Side-chain chemistry at the interface of a minibinder and a plant transferase domain

A site that combines the edge of a β-sheet with a helical surface poses two chemical problems. Its backbone groups need hydrogen-bond partners in the proper geometry, while its aromatic, aliphatic and charged side chains need neighbours that repay the cost of shedding water. Here such a site belongs to a nucleotide-diphospho-sugar transferase domain-containing protein from Pentapetalae, and its partner is a 74-residue minibinder. All structures and binding outcomes described are computed predictions, not measurements.

The target, possibly one domain of the full protein, has the sequence: MWLRDPFERFFKEADFQIACDYFKGNPYDRKNNPNGGFTYVRSNTRSINFYKFWYFSRWAHPGLHDQDVLNLIKFDPFINRIGLKMVFLDTAYFGGFCQPSRDLDLVCTMHANCCVGLHNKINDLTILLDQDWKTYMQQHEQPTLNSSTNSTTTHASWTVPQNCSR

The starting design is: MSEKLDIENLSAEDFKEDKLEVVEKIFEEAKKNGSDYLIFEADGDDLTIYVQFDGKIYKIRITEDKVTIEVEER

Predicted complex (target, then binder):
């Protein structure tokens, strides 16, 4: 779900940038928990070689999802050997259902990660867009016509995840 | 004789046959056309690829049984 243009939040110098299920505070820390559902990849040889490495590593780990495989190989010496610049994107801008963005002024994308079942994902994405984001946008669109908008108003916030938190 | 990938006419059958090969060809075509990046979105079995060609952003959505391509201006 793209809510705001994310392009200024990408690291221009990085080859492989991935959203997080859980962001621990340092975008260069490979201990961050990646979200395999969103990646920004530069079109270069390093990125192609890493993507191949990730794809073929799945055969060495039958039964693991691509995100689980990534969690294993992100520490592999191959990454340093090819000179790949790997970055983990802050959930403040690239949020999801494991770690929702707290500040709707900052959020760019929201992904239905950490959620089992298509029905649950559709339910919570609908609430996200039609209720949570719509409320935020309505408050944002009436700055000058509302003479009572000073510091006493309730700030819009996420009610999601709901079905996905079960 | 190798066949060149036609990104604008990709099909779900192309992805089922060899997903890695199709992704590799998208990377190669992006590089040849001066594209600096690709964005991958995955949601269950659905994959969306955003790639820049010729000053336009192509949104390639791949589901189990179809490929949809949308074009957006930068």
């Amino acid at each position: 779900m793209w809510l705001r243009d994310p392009f200024e939040r990408f690291f221009k110098e990085a080859d492989f940038q991935i959203a997080c299920d859980y962001f621990k505070g340092n975008p260069y820390d490979r201990k961050n928990n990646p979200n395999g559902g969103f990646t920004y990849v530069r079109s270069n040889t390093r990125s192609i070689n890493f993507y191949k490495f990730w794809y073929f590593s799945r055969w060495a780990h039958p039964g693991l999802h691509d995100q689980d495989v990534l969690n294993l190989i992100k520490f592999d010496p191959f990454i340093n050997r090819i000179g790949l610049k790997m970055v983990f994107l802050d959930t403040a801008y690239f949020g999801g259902f494991c770690q929702p963005s707290r500040d709707l002024d900052l959020v760019c994308t929201m992904h239905a990660n950490c959620c089992v079942g298509l029905h649950n994902k559709i339910n919570d994405l609908t609430i996200l867009l039609d209720q949570d984001w719509k409320t935020y946008m309505q408050q944002h669109e009436q700055p000058t016509l509302n003479s009572s908008t000073n510091s006493t108003t309730t700030h819009a916030s996420w009610t999601v995840p709901q079905n996905c938190s079960r | 004789m190798s066949e060149k990938l036609d990104i604008e006419n990709l099909s779900a059958e192309d992805f089922k046959e060899d997903k890695l090969e199709v992704v590799e060809k998208i990377f190669e075509e992006a590089k040849k056309n001066g594209s600096d990046y690709l964005i991958f979105e995955a949601d269950g079995d659905d994959l969306t690829i955003y790639v820049q060609f010729d000053g336009k952003i192509y949104k390639i959505r791949i589901t189990e049984d179809k490929v949809t391509i949308e074009v957006e201006e930068r």

In the starting model, the binder's first strand pairs with the target backbone between G37 and S43, and its first helix lies against target I48, Y51, K52 and Y55. Every change is in the binder, and each mutant is built on and compared with the best design so far.

The mutant L20I/F27L ranks better and becomes the best design so far. In the binder helix, I20 keeps target Y51 and Y55 and exchanges F56 for W54 and D66, while L27 keeps target V41 and trades I48 for Y51. Binder D18 gains a salt bridge to target R58 as binder E24 loses one to target K52. The helix may sit more comfortably, though neither change can be credited alone.

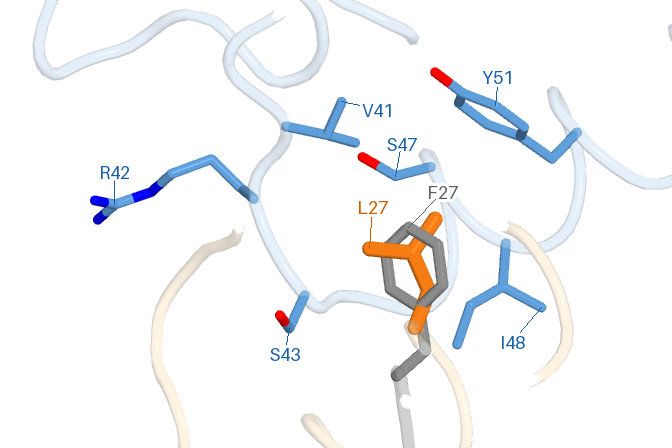
F27L near target V41, I48 and Y51, with the old side chain in gray, the new in orange and target residues in blue. The close-ups each come from a single predicted structure, whose polar contacts are dashed; the description keeps to bonds found in a majority of the models.

K31S/D36L is predicted to be tolerated, but brings no gain and is not kept. The short S31 in the helix retains target S43 but misses N44 and I48. In the following loop, L36 gives up a salt bridge to target R42 yet preserves the backbone pairing with S43, which may matter more than the charge.

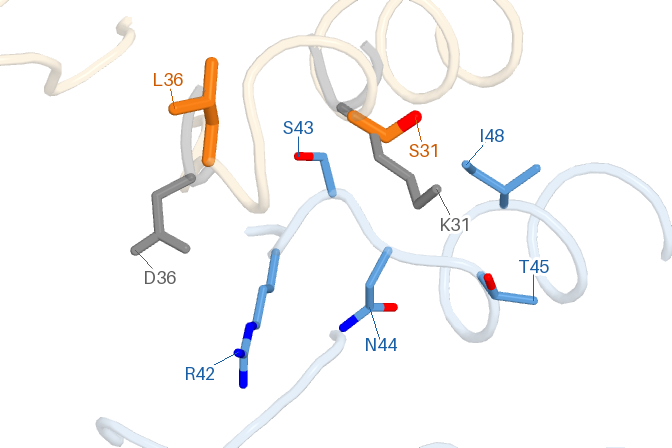
D36L and K31S beside target R42, S43, N44 and I48.

With E21F/Y37N the ranking is about the same, and the best design so far stands. Helix position 21 touches target Y55 with either side chain. On the strand, N37 stays against target Y40 and swaps F7 for R42, suggesting that a ring is dispensable here.

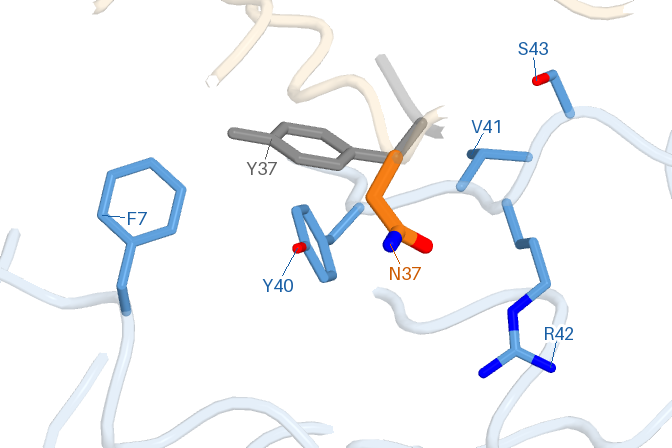
Y37N with target F7, Y40 and R42.

A30G/L38M/D43E also ranks about level and is set aside. Helix position 30 only grazes target S43 in either form, and M38 maintains the strand's backbone bond to target V41. Binder E43 loses the salt bridge that aspartate makes with target K121, at no evident net cost.

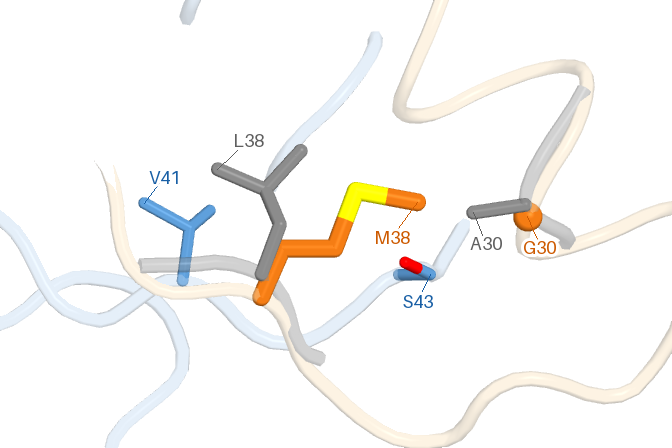
L38M and A30G next to target V41 and S43.

L27Y/F40Y is predicted to be severely damaging. Beforehand, binder L27 rests on target V41 and Y51, and binder F40 pairs with the backbone of target T39. The mutant cannot be placed reliably, so its contacts are unknown. One possibility is that this nonpolar junction of helix and strand accommodates the added bulk and hydroxyls poorly.

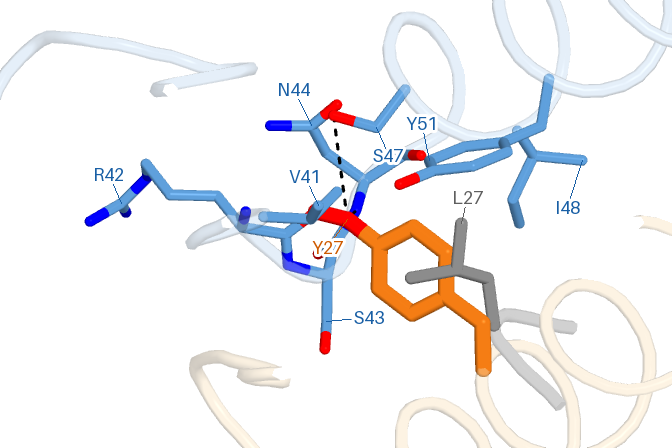
L27Y among target V41, I48 and Y51.

The mutant I20Y/A42H ranks worse. Y20 hydrogen-bonds to target D66 and reaches R58 but leaves Y51, and binder E21 and E24 lose packing along the helix. H42 retains the strand's backbone bond to target G37. The new polar contact may not repay the lost packing, although the histidine could also be responsible.

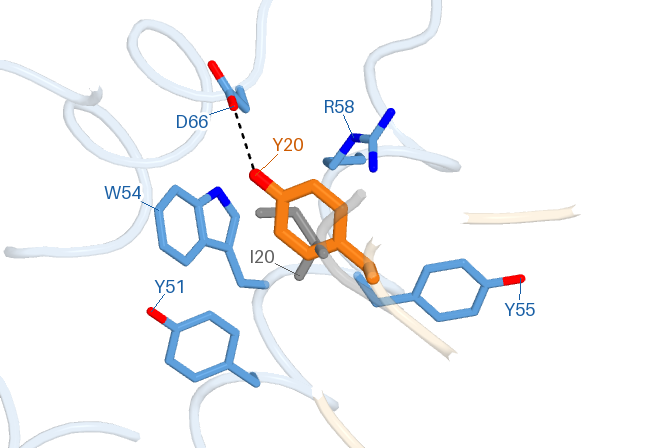
I20Y with target Y51, W54, Y55, R58 and D66.

D18Y/I39H ranks far worse. In the loop before the helix, Y18 loses the aspartate's contacts with target Y55 and R58, including the salt bridge. On the strand, I39 sits among target W2, F7, F10, F38 and Y40, whereas H39 misses F7 and F10, and neighbouring backbone bonds to target T39 and G37 disappear. A polar ring in this aromatic cluster plausibly disturbs the strand pairing.

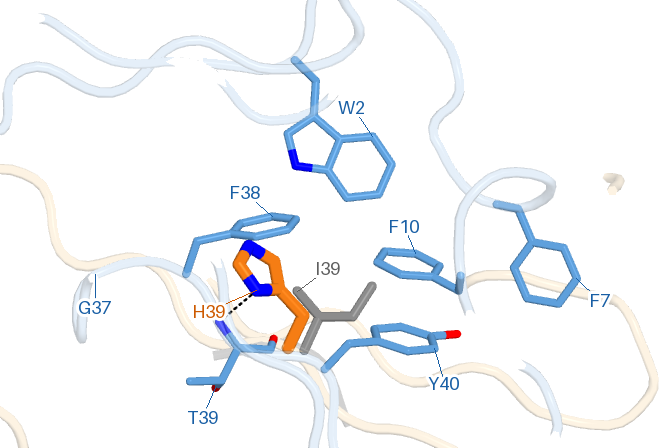
I39H amid target W2, F7, F10, F38 and Y40.

E21A/L38E is predicted to be damaging. A21 still touches target Y55, and E38 keeps its backbone bond to target V41 while adding a hydrogen bond to S43. However, binder D36 loses both its pairing with target S43 and its salt bridge to R42, so the new carboxylate may be displacing that loop.

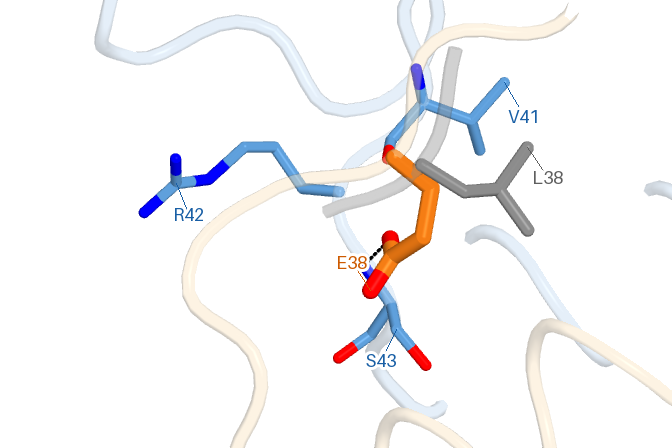
L38E alongside target V41, R42 and S43.

For L27F/A42Y, the ranking is far worse. F27 adds contacts with target S43 and I48, and Y42 leans on target G37 with its backbone bond intact. Elsewhere, binder D18 loses target Y55 and R58, and binder I20 loses target W54. The larger residues may gain local contact by shifting the start of the helix.

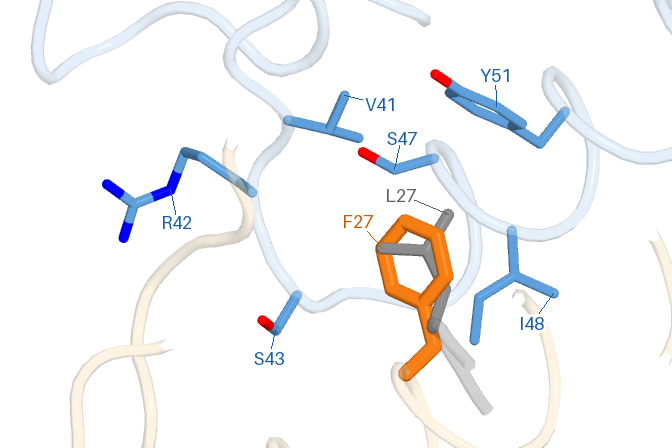
L27F with target V41, S43, I48 and Y51.

D36Q/Y37M/G44Y is predicted to be tolerated, with no gain to carry forward. Q36 keeps the backbone pairing with target S43 but not the salt bridge to R42, and M37 lies along target Y40, V41 and R42. Beyond the strand, Y44 reaches target K121 and the backbone of G117. Gains and losses may simply cancel.

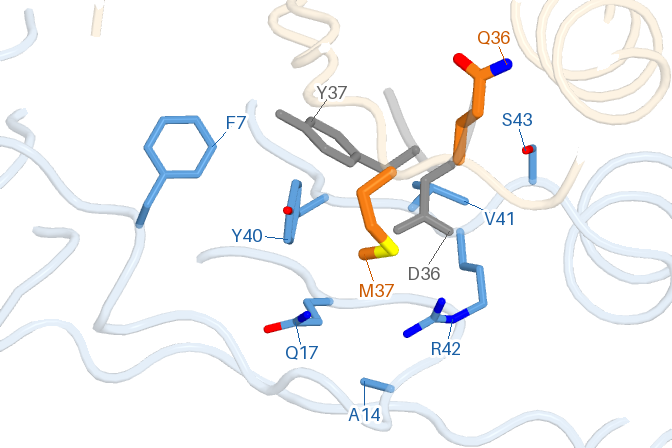
Y37M and D36Q near target F7, Y40, R42 and S43.

I20F/E21L is predicted to be advantageous, and both changes are carried forward. F20 keeps target Y51, W54, Y55 and D66 and adds R58, while L21 has no consistent contact in this model. A phenyl ring probably suits this broad aromatic patch, and unlike the earlier tyrosine it retains target Y51. The leucine could still contribute, for instance by favoring the helix.

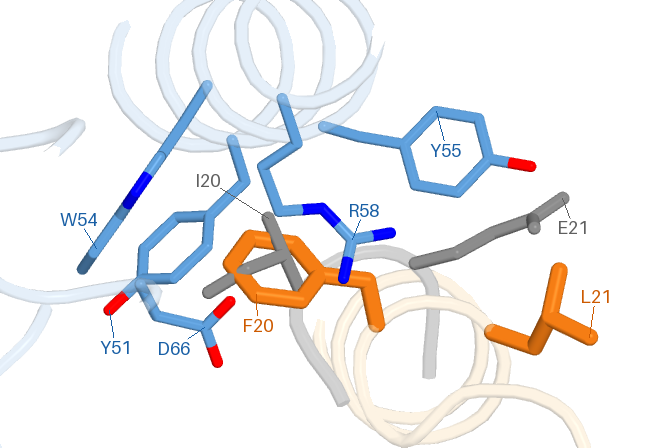
I20F and E21L with target Y51, W54, Y55, R58 and D66.

The mutant E28D/E41S/Y50I ranks far worse. In the helix, D28 scarcely reaches target I48 and loses the salt bridge to K52. On the first strand, S41 hydrogen-bonds to target W2 but no longer to H111, while I50 on the second strand still touches target W2. All three side chains shrink, so lost reach is a reasonable explanation.

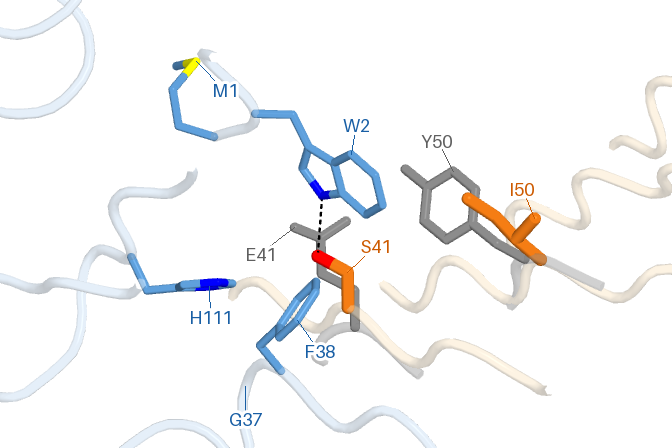
E41S and Y50I beside target W2, F38 and H111.

F20I/S35K/I39E is predicted to be highly damaging, and no dependable arrangement of the complex emerges. Before the changes, F20 covers the target's aromatic helical patch, loop residue S35 bonds to target S43, and I39 nestles among target W2, F10, F38 and Y40. Since earlier designs accommodate I20, burying a charge at position 39 is a likelier cause, though K35 cannot be excluded.

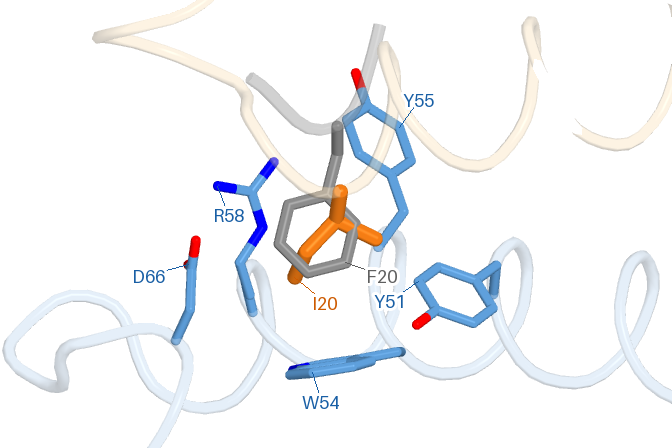
F20I near target Y51, W54, Y55 and R58.

L21E/S35E ranks worse. Although E21 gains a hydrogen bond to target Y55, E35 loses the bond to target S43 and only brushes R42. Along the strand, binder F40 and E41 lose their respective packing on target V41 and hydrogen bond to target H111. These losses may outweigh the new bond.

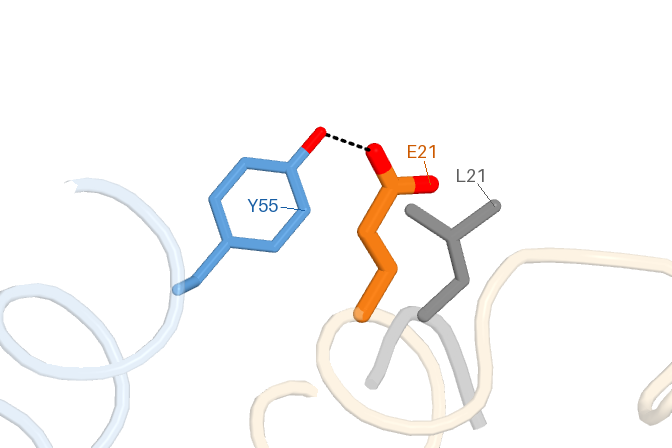
L21E next to target Y55.

D36L/Y37Q/R74E ranks better, making it the best design so far. Q37 leaves target F7 but hydrogen-bonds to Y40 and lies against R42. L36 holds the backbone bonds to target S43 without the salt bridge, and terminal position 74 has no lasting contact in either form. Because D36L brings no gain in its earlier pairing, the glutamine's long polar side chain is an attractive but unproven explanation.

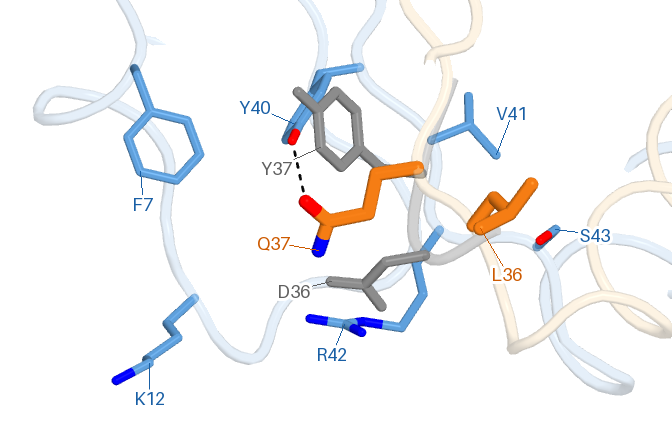
Y37Q and D36L with target F7, Y40, R42 and S43.

E28L/F40S is predicted to be strongly damaging. L28 touches target I48 just as the glutamate does. S40 keeps the backbone pairing with target T39 and adds another hydrogen bond to it, but the ring's packing against target V41 and Y51 is gone. The loss of that hydrophobic link between the target's strand and helix probably dominates.

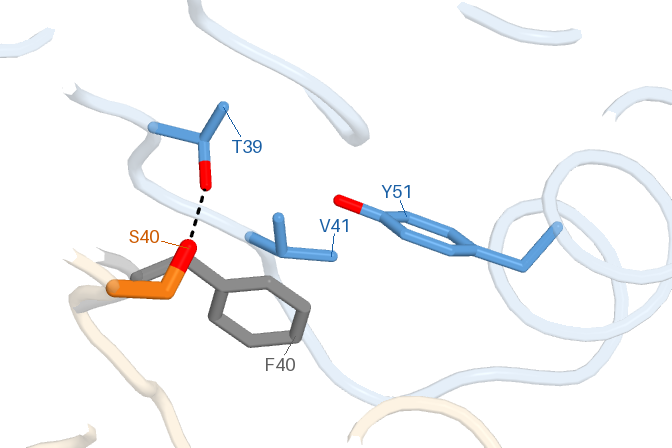
F40S among target T39, V41 and Y51.

The mutant F20I/L21E ranks worse. I20 no longer reaches target R58, E21 stays on target Y55, and binder E24 loses its salt bridge to target K52. This reverses an earlier pair of changes in a new background, supporting the value of F20 and L21 together without separating them.

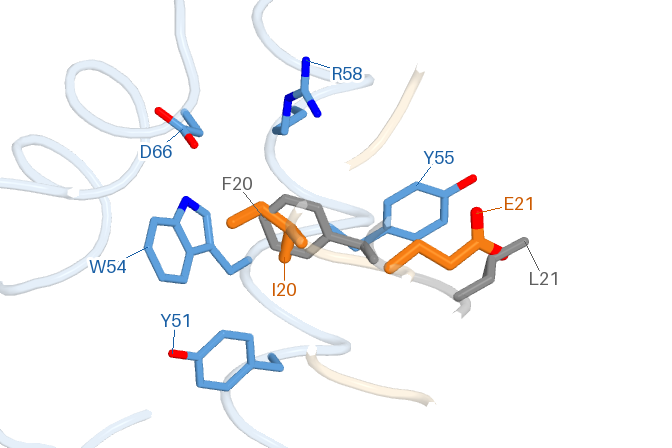
F20I and L21E beside target Y51, W54, Y55 and R58.

L21E/E28K is predicted to be damaging. E21 hydrogen-bonds to target Y55, and K28 still touches target I48 but brings a positive charge close to K52. Repulsion is a plausible cost, although every mutant that restores E21 ranks worse, so the lysine may not act alone.

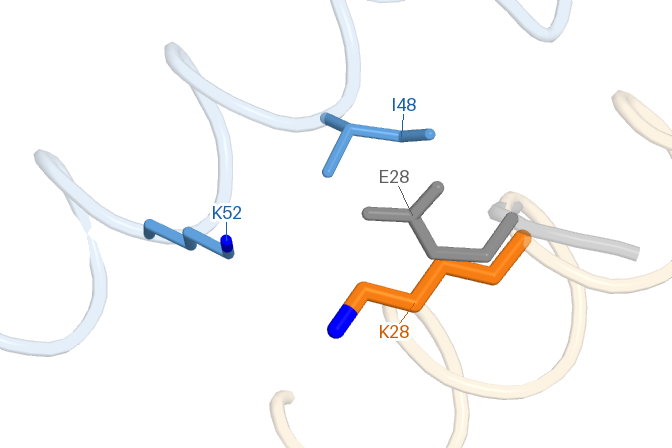
E28K with target I48 and K52.

F20I/Q37N ranks worse. I20 touches the same target residues as the phenylalanine, so its partners alone explain little. The shorter N37 loses the hydrogen bond to target Y40 and the contact with R42, and binder K19 and E24 lose salt bridges to target D66 and K52, respectively. Both changes may loosen the fit.

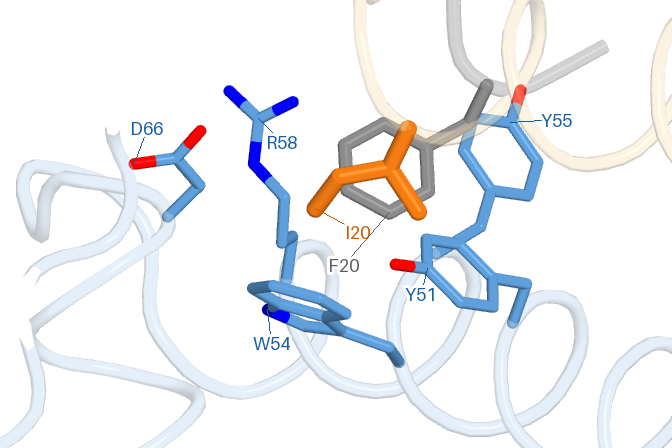
F20I with target Y51, W54, Y55, R58 and D66.

The best design overall carries L20F/E21L/F27L/D36L/Y37Q/R74E relative to the start. It ranks far better than the starting design, and its interface is predicted with confidence.

Its sequence is: MSEKLDIENLSAEDFKEDKFLVVEKILEEAKKNGSLQLIFEADGDDLTIYVQFDGKIYKIRITEDKVTIEVEEE

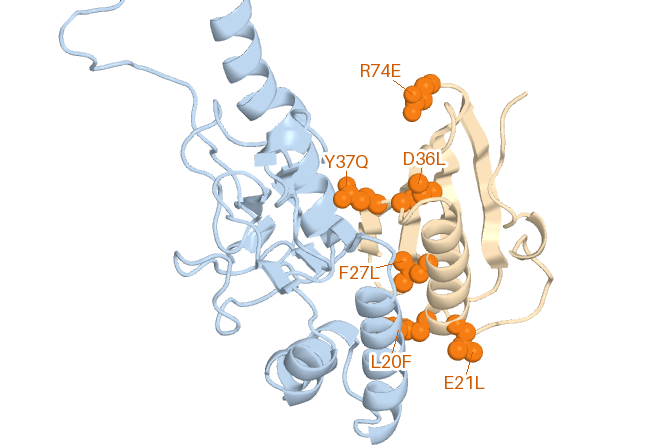
The final complex, with the target in pale blue, the binder in pale orange and side chains that differ from the start as orange spheres.

For this target, the predictions favor a binder whose residues 36, 38, 40 and 42 pair with the backbone of target S43, V41, T39 and G37. Hydrophobic side chains appear to secure that pairing, with binder I39 among target W2, F38 and Y40, and binder F40 against target V41 and Y51. The favored strand also has a glutamine at 37 to reach target Y40, a glutamate at 41 near target W2 and a small alanine at 42. On the helix, the predictions favor phenylalanine at 20 against target Y51, W54 and Y55, leucines at 21 and 27, and acidic residues facing target R58 and K52. Salt bridges to target R42 and K121 seem dispensable.

Because the changes always come in groups, each preference is an inference. With that caution, the predictions argue against polar or charged residues at binder positions 38 to 40, aromatic rings at 27 and 42, shortening the glutamates at 28 and 41, and a positive charge beside target K52.